Fitting a minibinder to ribosomal protein bL21

How does a helical protein get a grip on a surface where nonpolar side chains lie right beside polar and charged ones? That is the problem posed by our site on bL21, a protein of the large ribosomal subunit, here from bacteria of the Terrabacteria group. Its strands mix valine, leucine and isoleucine with tyrosine, glutamine and lysine, and its loops add serine and aspartate.

Here is the target sequence, which may be one domain of the protein: MYAIVKTGGKQYKVAEGDLVKVEKIEGEPGTAVSLSPVLVVDGSTVTSDVDNISVAAEIVEQTKGPKIRIRKFKNKTGYQKRQGHRQPLTVLKITGIK

And here is our starting minibinder, 91 residues long: GPEFDEDAEVAELKPQLDDPRLREILEEITVDALLQYEVAAEEDPDIGEKIVDALLERAKKNGLKEKDAKKLRKLIMKVLDKFKDFLEENQ

Structure prediction before any mutation:
Amino acid sequence: MYAIVKTGGKQYKVAEGDLVKVEKIEGEPGTAVSLSPVLVVDGSTVTSDVDNISVAAEIVEQTKGPKIRIRKFKNKTGYQKRQGHRQPLTVLKITGIK
Amino acid sequence: GPEFDEDAEVAELKPQLDDPRLREILEEITVDALLQYEVAAEEDPDIGEKIVDALLERAKKNGLKEKDAKKLRKLIMKVLDKFKDFLEENQ
């Protein structure tokens, strides 16, 4: 059984016991969070009637993604600029889907 | 890189629906189905029809008539099938 959850404008496939890296959620490690499901898949059963379903998670770590190198062309001269941007991420442990 | 323009695909199909409410539902459910399919399909490529059917069942519980749901299903599946081809070609 798994759910698709939406958080931070992105969607993630999650099952109980998973570690998932998501867009940053404020809180210290150990903080309980609730995620909003949009779909639940349980064997052959697929439902989007999920308003009463809760996905429980716990913050494990606050971290950053890999360094992203973005090339931007400023004009037709082919100018490129690298940006050392790292997305702030939160590692969640999925503790239940109920 | 290549991209899939779901808004353009839906816009091509909207004229088959005279009812503005159905046009809005077509747009909304199509986008939701594509987003969910993209996440779920790696392990179950046949899940797309089940996703569309689940979204339409929710819409029927909220007042969408069965005949309209059948019409919407055909249109949504046209876009989803094109999206499946797009994902397969761009793996």
């Amino acid at each position: 059984m798994y759910a698709i959850v939406k958080t931070g404008g992105k969607q993630y496939k999650v099952a109980e016991g998973d570690l998932v890296k998501v867009e940053k959620i404020e809180g210290e490690p150990g903080t309980a969070v609730s995620l909003s499901p949009v779909l639940v898949v349980d064997g052959s059963t697929v439902t989007s009637d999920v308003d009463n379903i809760s996905v429980a998670a716990e913050i494990v770590e606050q971290t950053k993604g890999p360094k992203i190198r973005i090339r931007k062309f400023k004009n037709k001269t082919g100018y490129q600029k690298r940006q050392g941007h790292r997305q702030p991420l939160t590692v969640l442990k999925i503790t239940g889907i109920k | 890189g290549p991209e899939f323009d779901e808004d353009a695909e839906v816009a091509e199909l909207k004229p088959q629906l005279d009812d503005p409410r159905l046009r809005e539902i077509l747009e909304e459910i199509t986008v939701d189905a594509l987003l969910q399919y993209e996440v779920a399909a790696e392990e179950d490529p046949d899940i797309g029809e089940k996703i569309v059917d689940a979204l339409l069942e929710r819409a029927k519980k909220n007042g969408l008539k069965e005949k309209d749901a059948k019409k919407l299903r055909k249109l949504i599946m046209k876009v989803l099938d094109k999206f499946k081809d797009f994902l397969e070609e761009n793996q």

All the structures and binding effects that follow are computed, and none is measured in a laboratory. Each variant is made from the best design so far, which we call the template.

1. We begin with E43Y+I51E. In the starting binder, loop residue E43 forms a salt bridge with target K13, while I51, on helix 3, rests against target L39. The variant is a poorer predicted binder. It cannot be placed reliably on the target, so we have no new contacts to inspect. A carboxylate beside a leucine may be costly, but we cannot separate the two replacements.

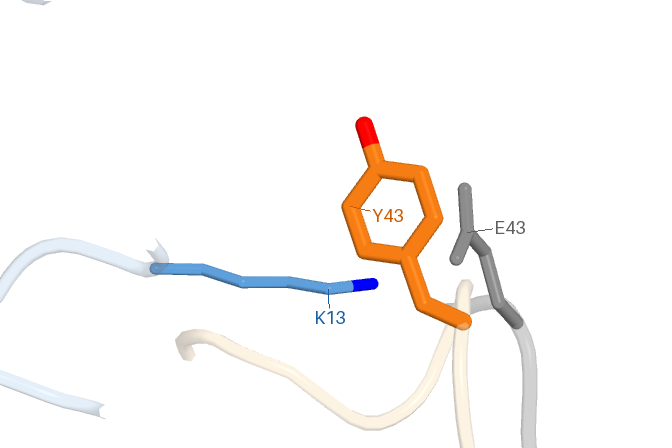
E43Y near target K13, with the variant laid onto the template's pose; the old side chain is gray, the new one orange and the target's residues blue. Throughout, dashed lines are the polar contacts of just the one model drawn; a bond that most other predictions lack is treated as absent in the text.

2. Next comes L35Q, on helix 2, where the leucine only grazes target Q11. Computed binding goes up, and this variant becomes the template. The new glutamine makes a hydrogen bond to Q11, and binder R58 gains a contact with target S48. A polar side chain probably suits the neighbouring amide better than leucine does.

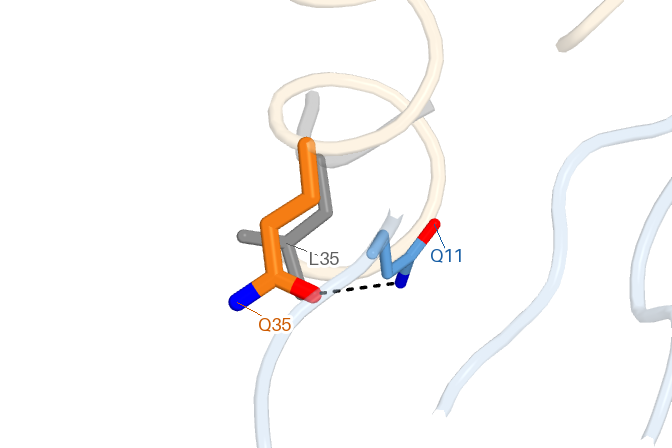
L35Q beside target Q11.

3. Now take Q35L+N62K. Binder Q35 holds that hydrogen bond to target Q11, whereas N62, on helix 3, has no lasting contact with the target. Predicted binding is weaker, and no dependable bound arrangement emerges. Restoring the leucine plausibly undoes the previous gain, although the lysine may contribute too.

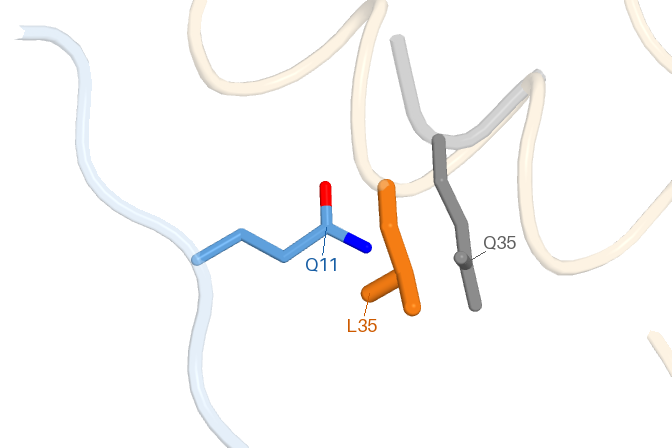
Q35L beside target Q11.

4. With R58N we replace a helix 3 arginine that lies against target S48, hydrogen-bonds to its backbone and forms a salt bridge with target D51. This is predicted to impair binding, so we keep the arginine. Asparagine trades those interactions for a contact with target D49. It presumably lacks both the reach and the charge that this acidic loop calls for.

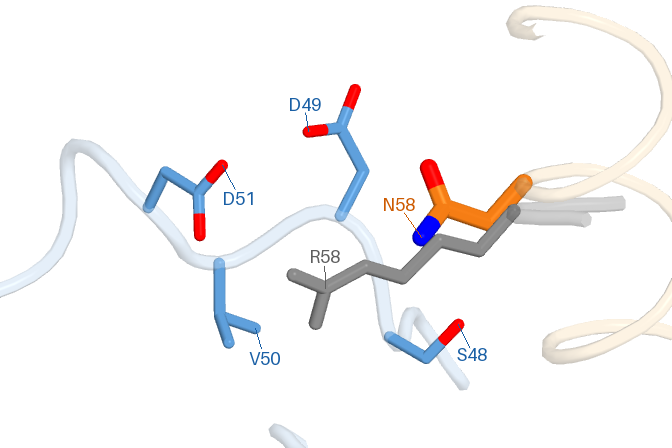
R58N with target S48, D49, V50 and D51.

5. Back on helix 2, Q36M replaces a glutamine that sits against target I4 and L39. Predicted affinity is higher, and we carry the methionine forward. It touches target V38 as well as I4 and L39, and a flexible nonpolar chain probably matches this patch better than an amide. The gain comes even though binder V39 loses its contact with target K13 and binder I51 loosens against target L39.

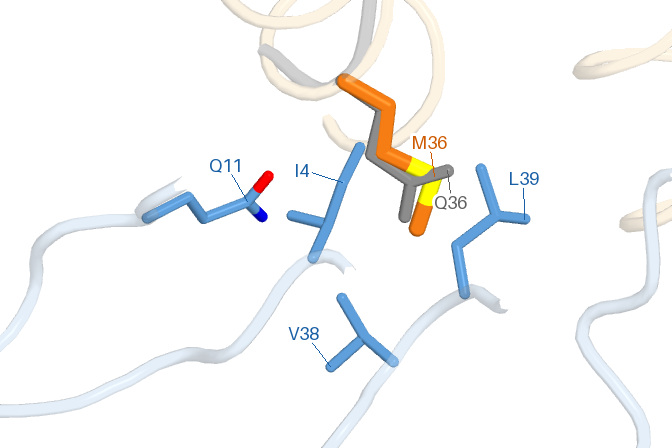
Q36M among target I4, Q11, V38 and L39.

6. Consider V39A+I51M. Binder V39, on helix 2, leans on target I4, and I51 now only brushes target L39 and V46. Computed binding goes down sharply, and the template stays. The variant has no trustworthy placement on the target. Trimming the valine may remove useful nonpolar surface, but the methionine could also be responsible.

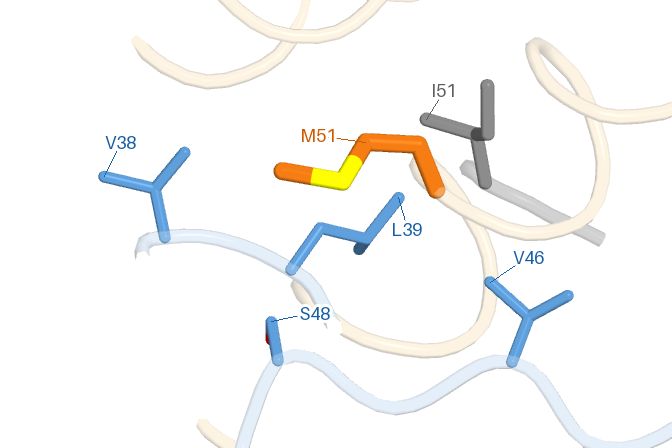
I51M laid onto the template's pose, near target V38, L39, V46 and S48.

7. In Q35H+E43D, we replace the glutamine that hydrogen-bonds to target Q11 and the glutamate that pairs with target K13. The result is a better predicted binder, and it becomes our template. Yet H35 hardly reaches Q11, and D43 makes no persistent target contact. The gains lie elsewhere: binder M36 adds a backbone hydrogen bond to Q11, and binder V39 meets target Y12 and K13. Meanwhile, binder I47 loses contact with target V46, and A54 its backbone hydrogen bond to target S48. Helix 2 may be settling more closely onto the strand, though this variant alone cannot tell us which replacement matters.

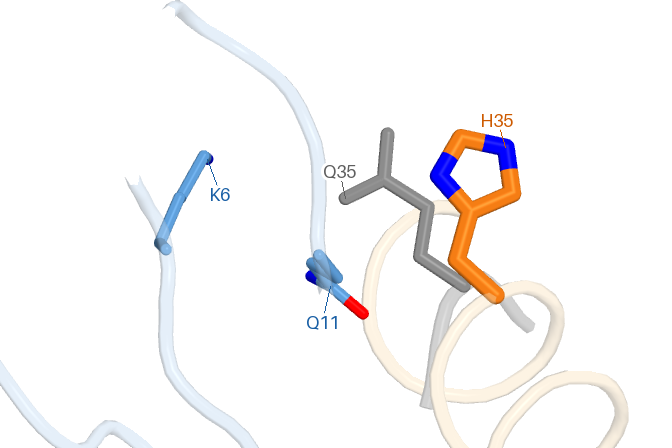
Q35H with target K6 and Q11.

8. What about M36E+V39A? The methionine covers target I4, V38 and L39 and has its backbone bond to Q11, while the valine touches target I4, Q11, Y12 and K13. Predicted binding is far weaker. E36 retains only V38 and L39, and A39 only I4 and Q11. A charge on the nonpolar patch and a smaller side chain next door are both plausible costs, and we cannot divide the loss between them.

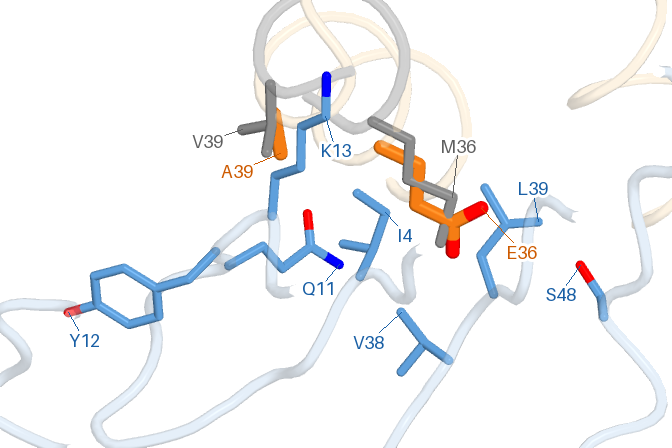
M36E+V39A with target I4, Q11, Y12, K13, V38 and L39.

9. H35Q puts glutamine back where histidine lightly touches target Q11. Predicted affinity is essentially unchanged, so the template keeps histidine. Glutamine recovers its hydrogen bond to Q11, but binder M36 loses its backbone bond to the same residue, perhaps an even trade. Since the two side chains fare alike here, the gain in variant 7 probably comes from E43D.

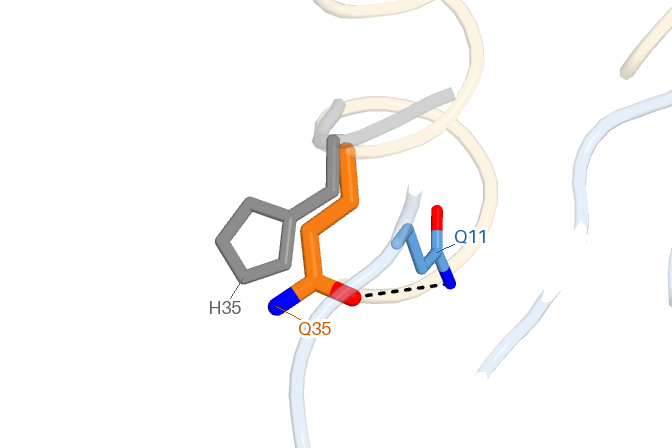
H35Q beside target Q11.

10. We turn to M36Q+A40W, both on helix 2. M36 lies over target I4, V38 and L39, and A40 makes a backbone hydrogen bond to target K13. This is a much poorer predicted binder, and its position on the target is uncertain. Variant 5 already suggests that glutamine is less suitable than methionine. Tryptophan may also crowd a close approach to the strand, but we do not see its effect alone.

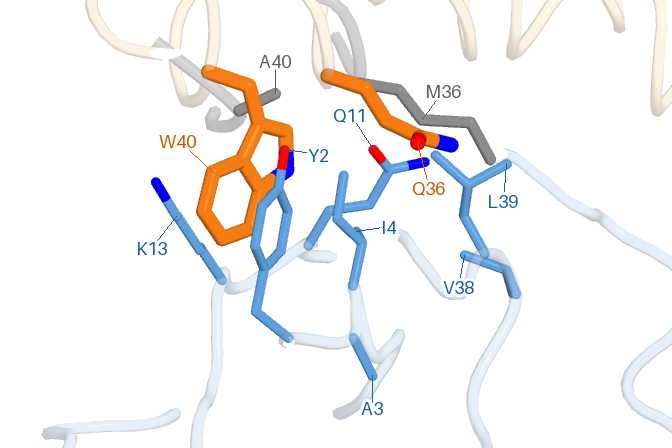
M36Q+A40W laid onto the template's pose, with target Y2, I4, Q11, K13, V38 and L39.

11. K50R exchanges one positive side chain for another on helix 3, where the lysine lies along target V46. Computed binding goes down. Arginine keeps that contact and adds a hydrogen bond to the backbone of target S44. Binder I47 also gains contacts with target V41 and V46, and D43 pairs with target K13. However, binder V39 loses target Y12, and A40 and E42 lose their hydrogen bonds to target K13 and Y2, respectively. Those losses around helix 2 seem to outweigh the additions.

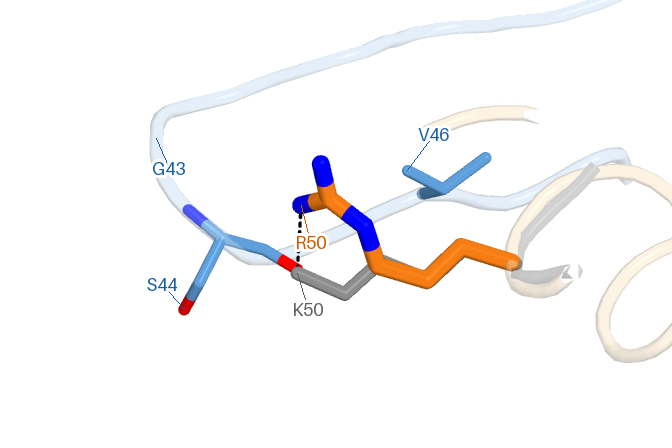
K50R with target G43, S44 and V46.

12. M36I offers a different nonpolar side chain where methionine spans target I4, V38 and L39 and bonds through the backbone to Q11. Predicted affinity is much lower. Isoleucine keeps I4 and L39 but loses V38 and the backbone bond, and binder V39 loses target I4, Q11 and Y12. New polar links, from binder D32 to target K6 and Q11 and from H35 to Q11, do not compensate. Branching close to the backbone probably changes how the helix sits.

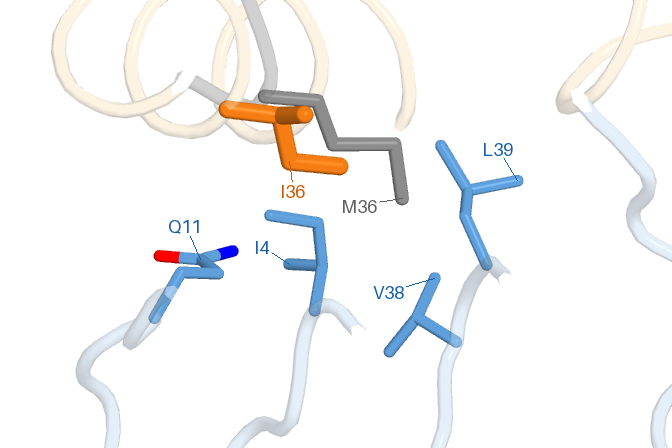
M36I among target I4, Q11, V38 and L39.

13. With K50I, the lysine resting on target V46 gives way to a purely nonpolar residue. The replacement is predicted to impair binding severely. Isoleucine still touches V46, but the binder shifts on the target. Binder D43 gains a salt bridge with target K13, while M36 loses its backbone bond to target Q11 and V39 loses target Q11 and Y12. As with arginine, a change on helix 3 appears to disturb helix 2.

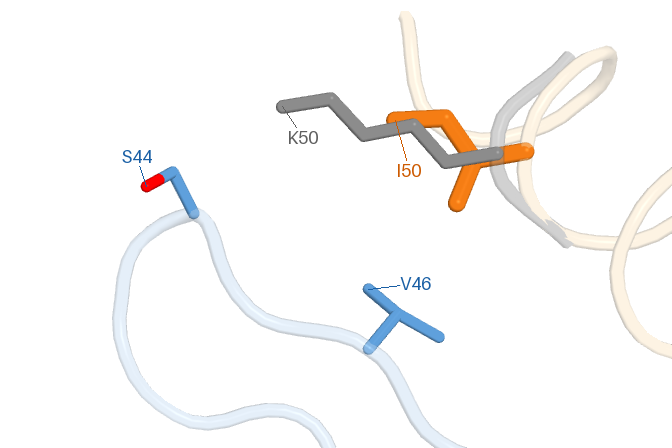
K50I with target S44 and V46.

14. Now consider A40R+E42A. Binder A40 has its backbone hydrogen bond to target K13, and loop residue E42 both lies against target Y2 and hydrogen-bonds to it. Computed binding goes down steeply, with no reliable complex to examine. Arginine might crowd or repel K13, and alanine cannot reproduce glutamate's hydrogen bond, so either replacement could be the cause.

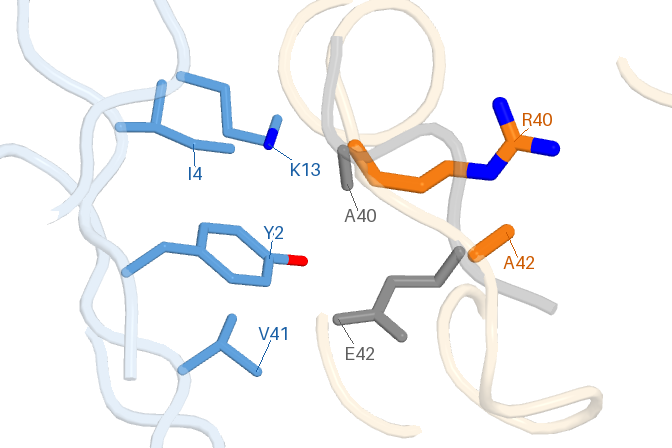
A40R+E42A with target Y2, I4, K13 and V41.

15. M36W+I47L changes the methionine over target I4, V38 and L39, along with a helix 3 isoleucine that skims target Y2 and V46. Predicted binding is much weaker. Tryptophan reaches the same nonpolar residues and hydrogen-bonds to target Q11, and leucine remains as peripheral as isoleucine. Binder V39 loses its contact with Q11, but H35 gains one, and A54 regains its backbone bond to target S48. These contacts do not explain so large a loss, though the bulky ring may fit awkwardly.

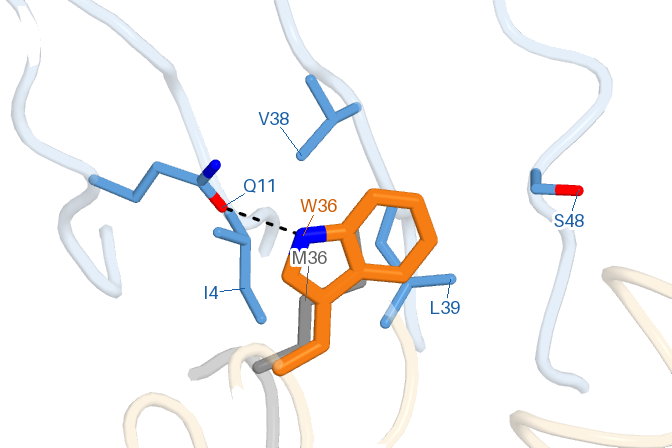
M36W with target I4, Q11, V38, L39 and S48.

16. M36N brings a short amide to the position where methionine touches target I4, V38 and L39 and makes its backbone bond to Q11. The variant is a far poorer predicted binder. Of those partners, asparagine keeps only L39. It is probably both too short and too polar to cover the patch.

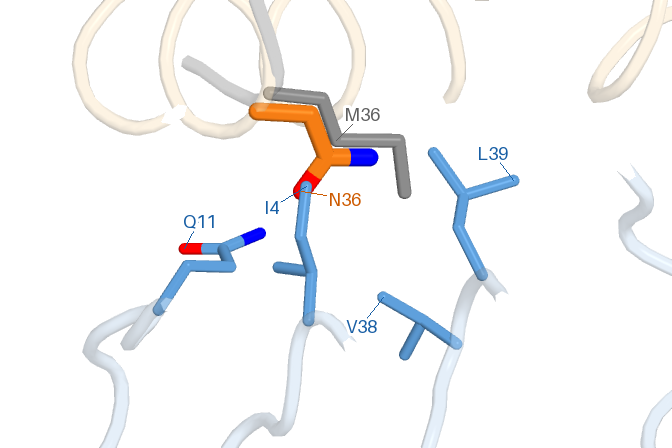
M36N among target I4, Q11, V38 and L39.

Our best design is therefore variant 7, which carries L35H+Q36M+E43D relative to the start. It is a far better predicted binder than the starting design, and its interface is modelled with confidence.

Here is its sequence: GPEFDEDAEVAELKPQLDDPRLREILEEITVDALHMYEVAAEDDPDIGEKIVDALLERAKKNGLKEKDAKKLRKLIMKVLDKFKDFLEENQ

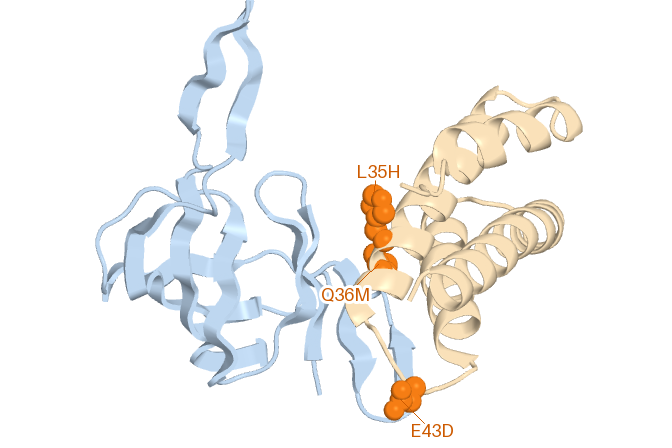
The whole final complex, with the target pale blue, the binder pale orange and the side chains of L35H+Q36M+E43D as orange spheres.

So what does this target want? The predictions favor a binder whose helix 2 sits closely against the strands. At binder position 36 they favor methionine, long, unbranched and nonpolar, over target I4, V38 and L39. Glutamine, asparagine and isoleucine each do worse, as do the paired replacements containing glutamate or tryptophan. Nearby, binder V39 covers target I4 and Q11 through K13, the small A40 makes a backbone bond to target K13, and E42 engages target Y2. These seem worth keeping, though we only see them changed in pairs. Position 35 does best with a polar residue, glutamine or histidine, and position 43 apparently with the shorter aspartate.

On helix 3, the predictions favor lysine at 50 against target V46 and arginine at 58 reaching target S48 and D51. The modelled interface also uses the binder's nonpolar I51 against target L39, its small A54 against target V46 and T47, and its positive K61 opposite target D49. What we should avoid, by these predictions, is a polar, branched or bulky residue at 36, and any new hydrogen bond or salt bridge bought at the cost of the close fit of helix 2.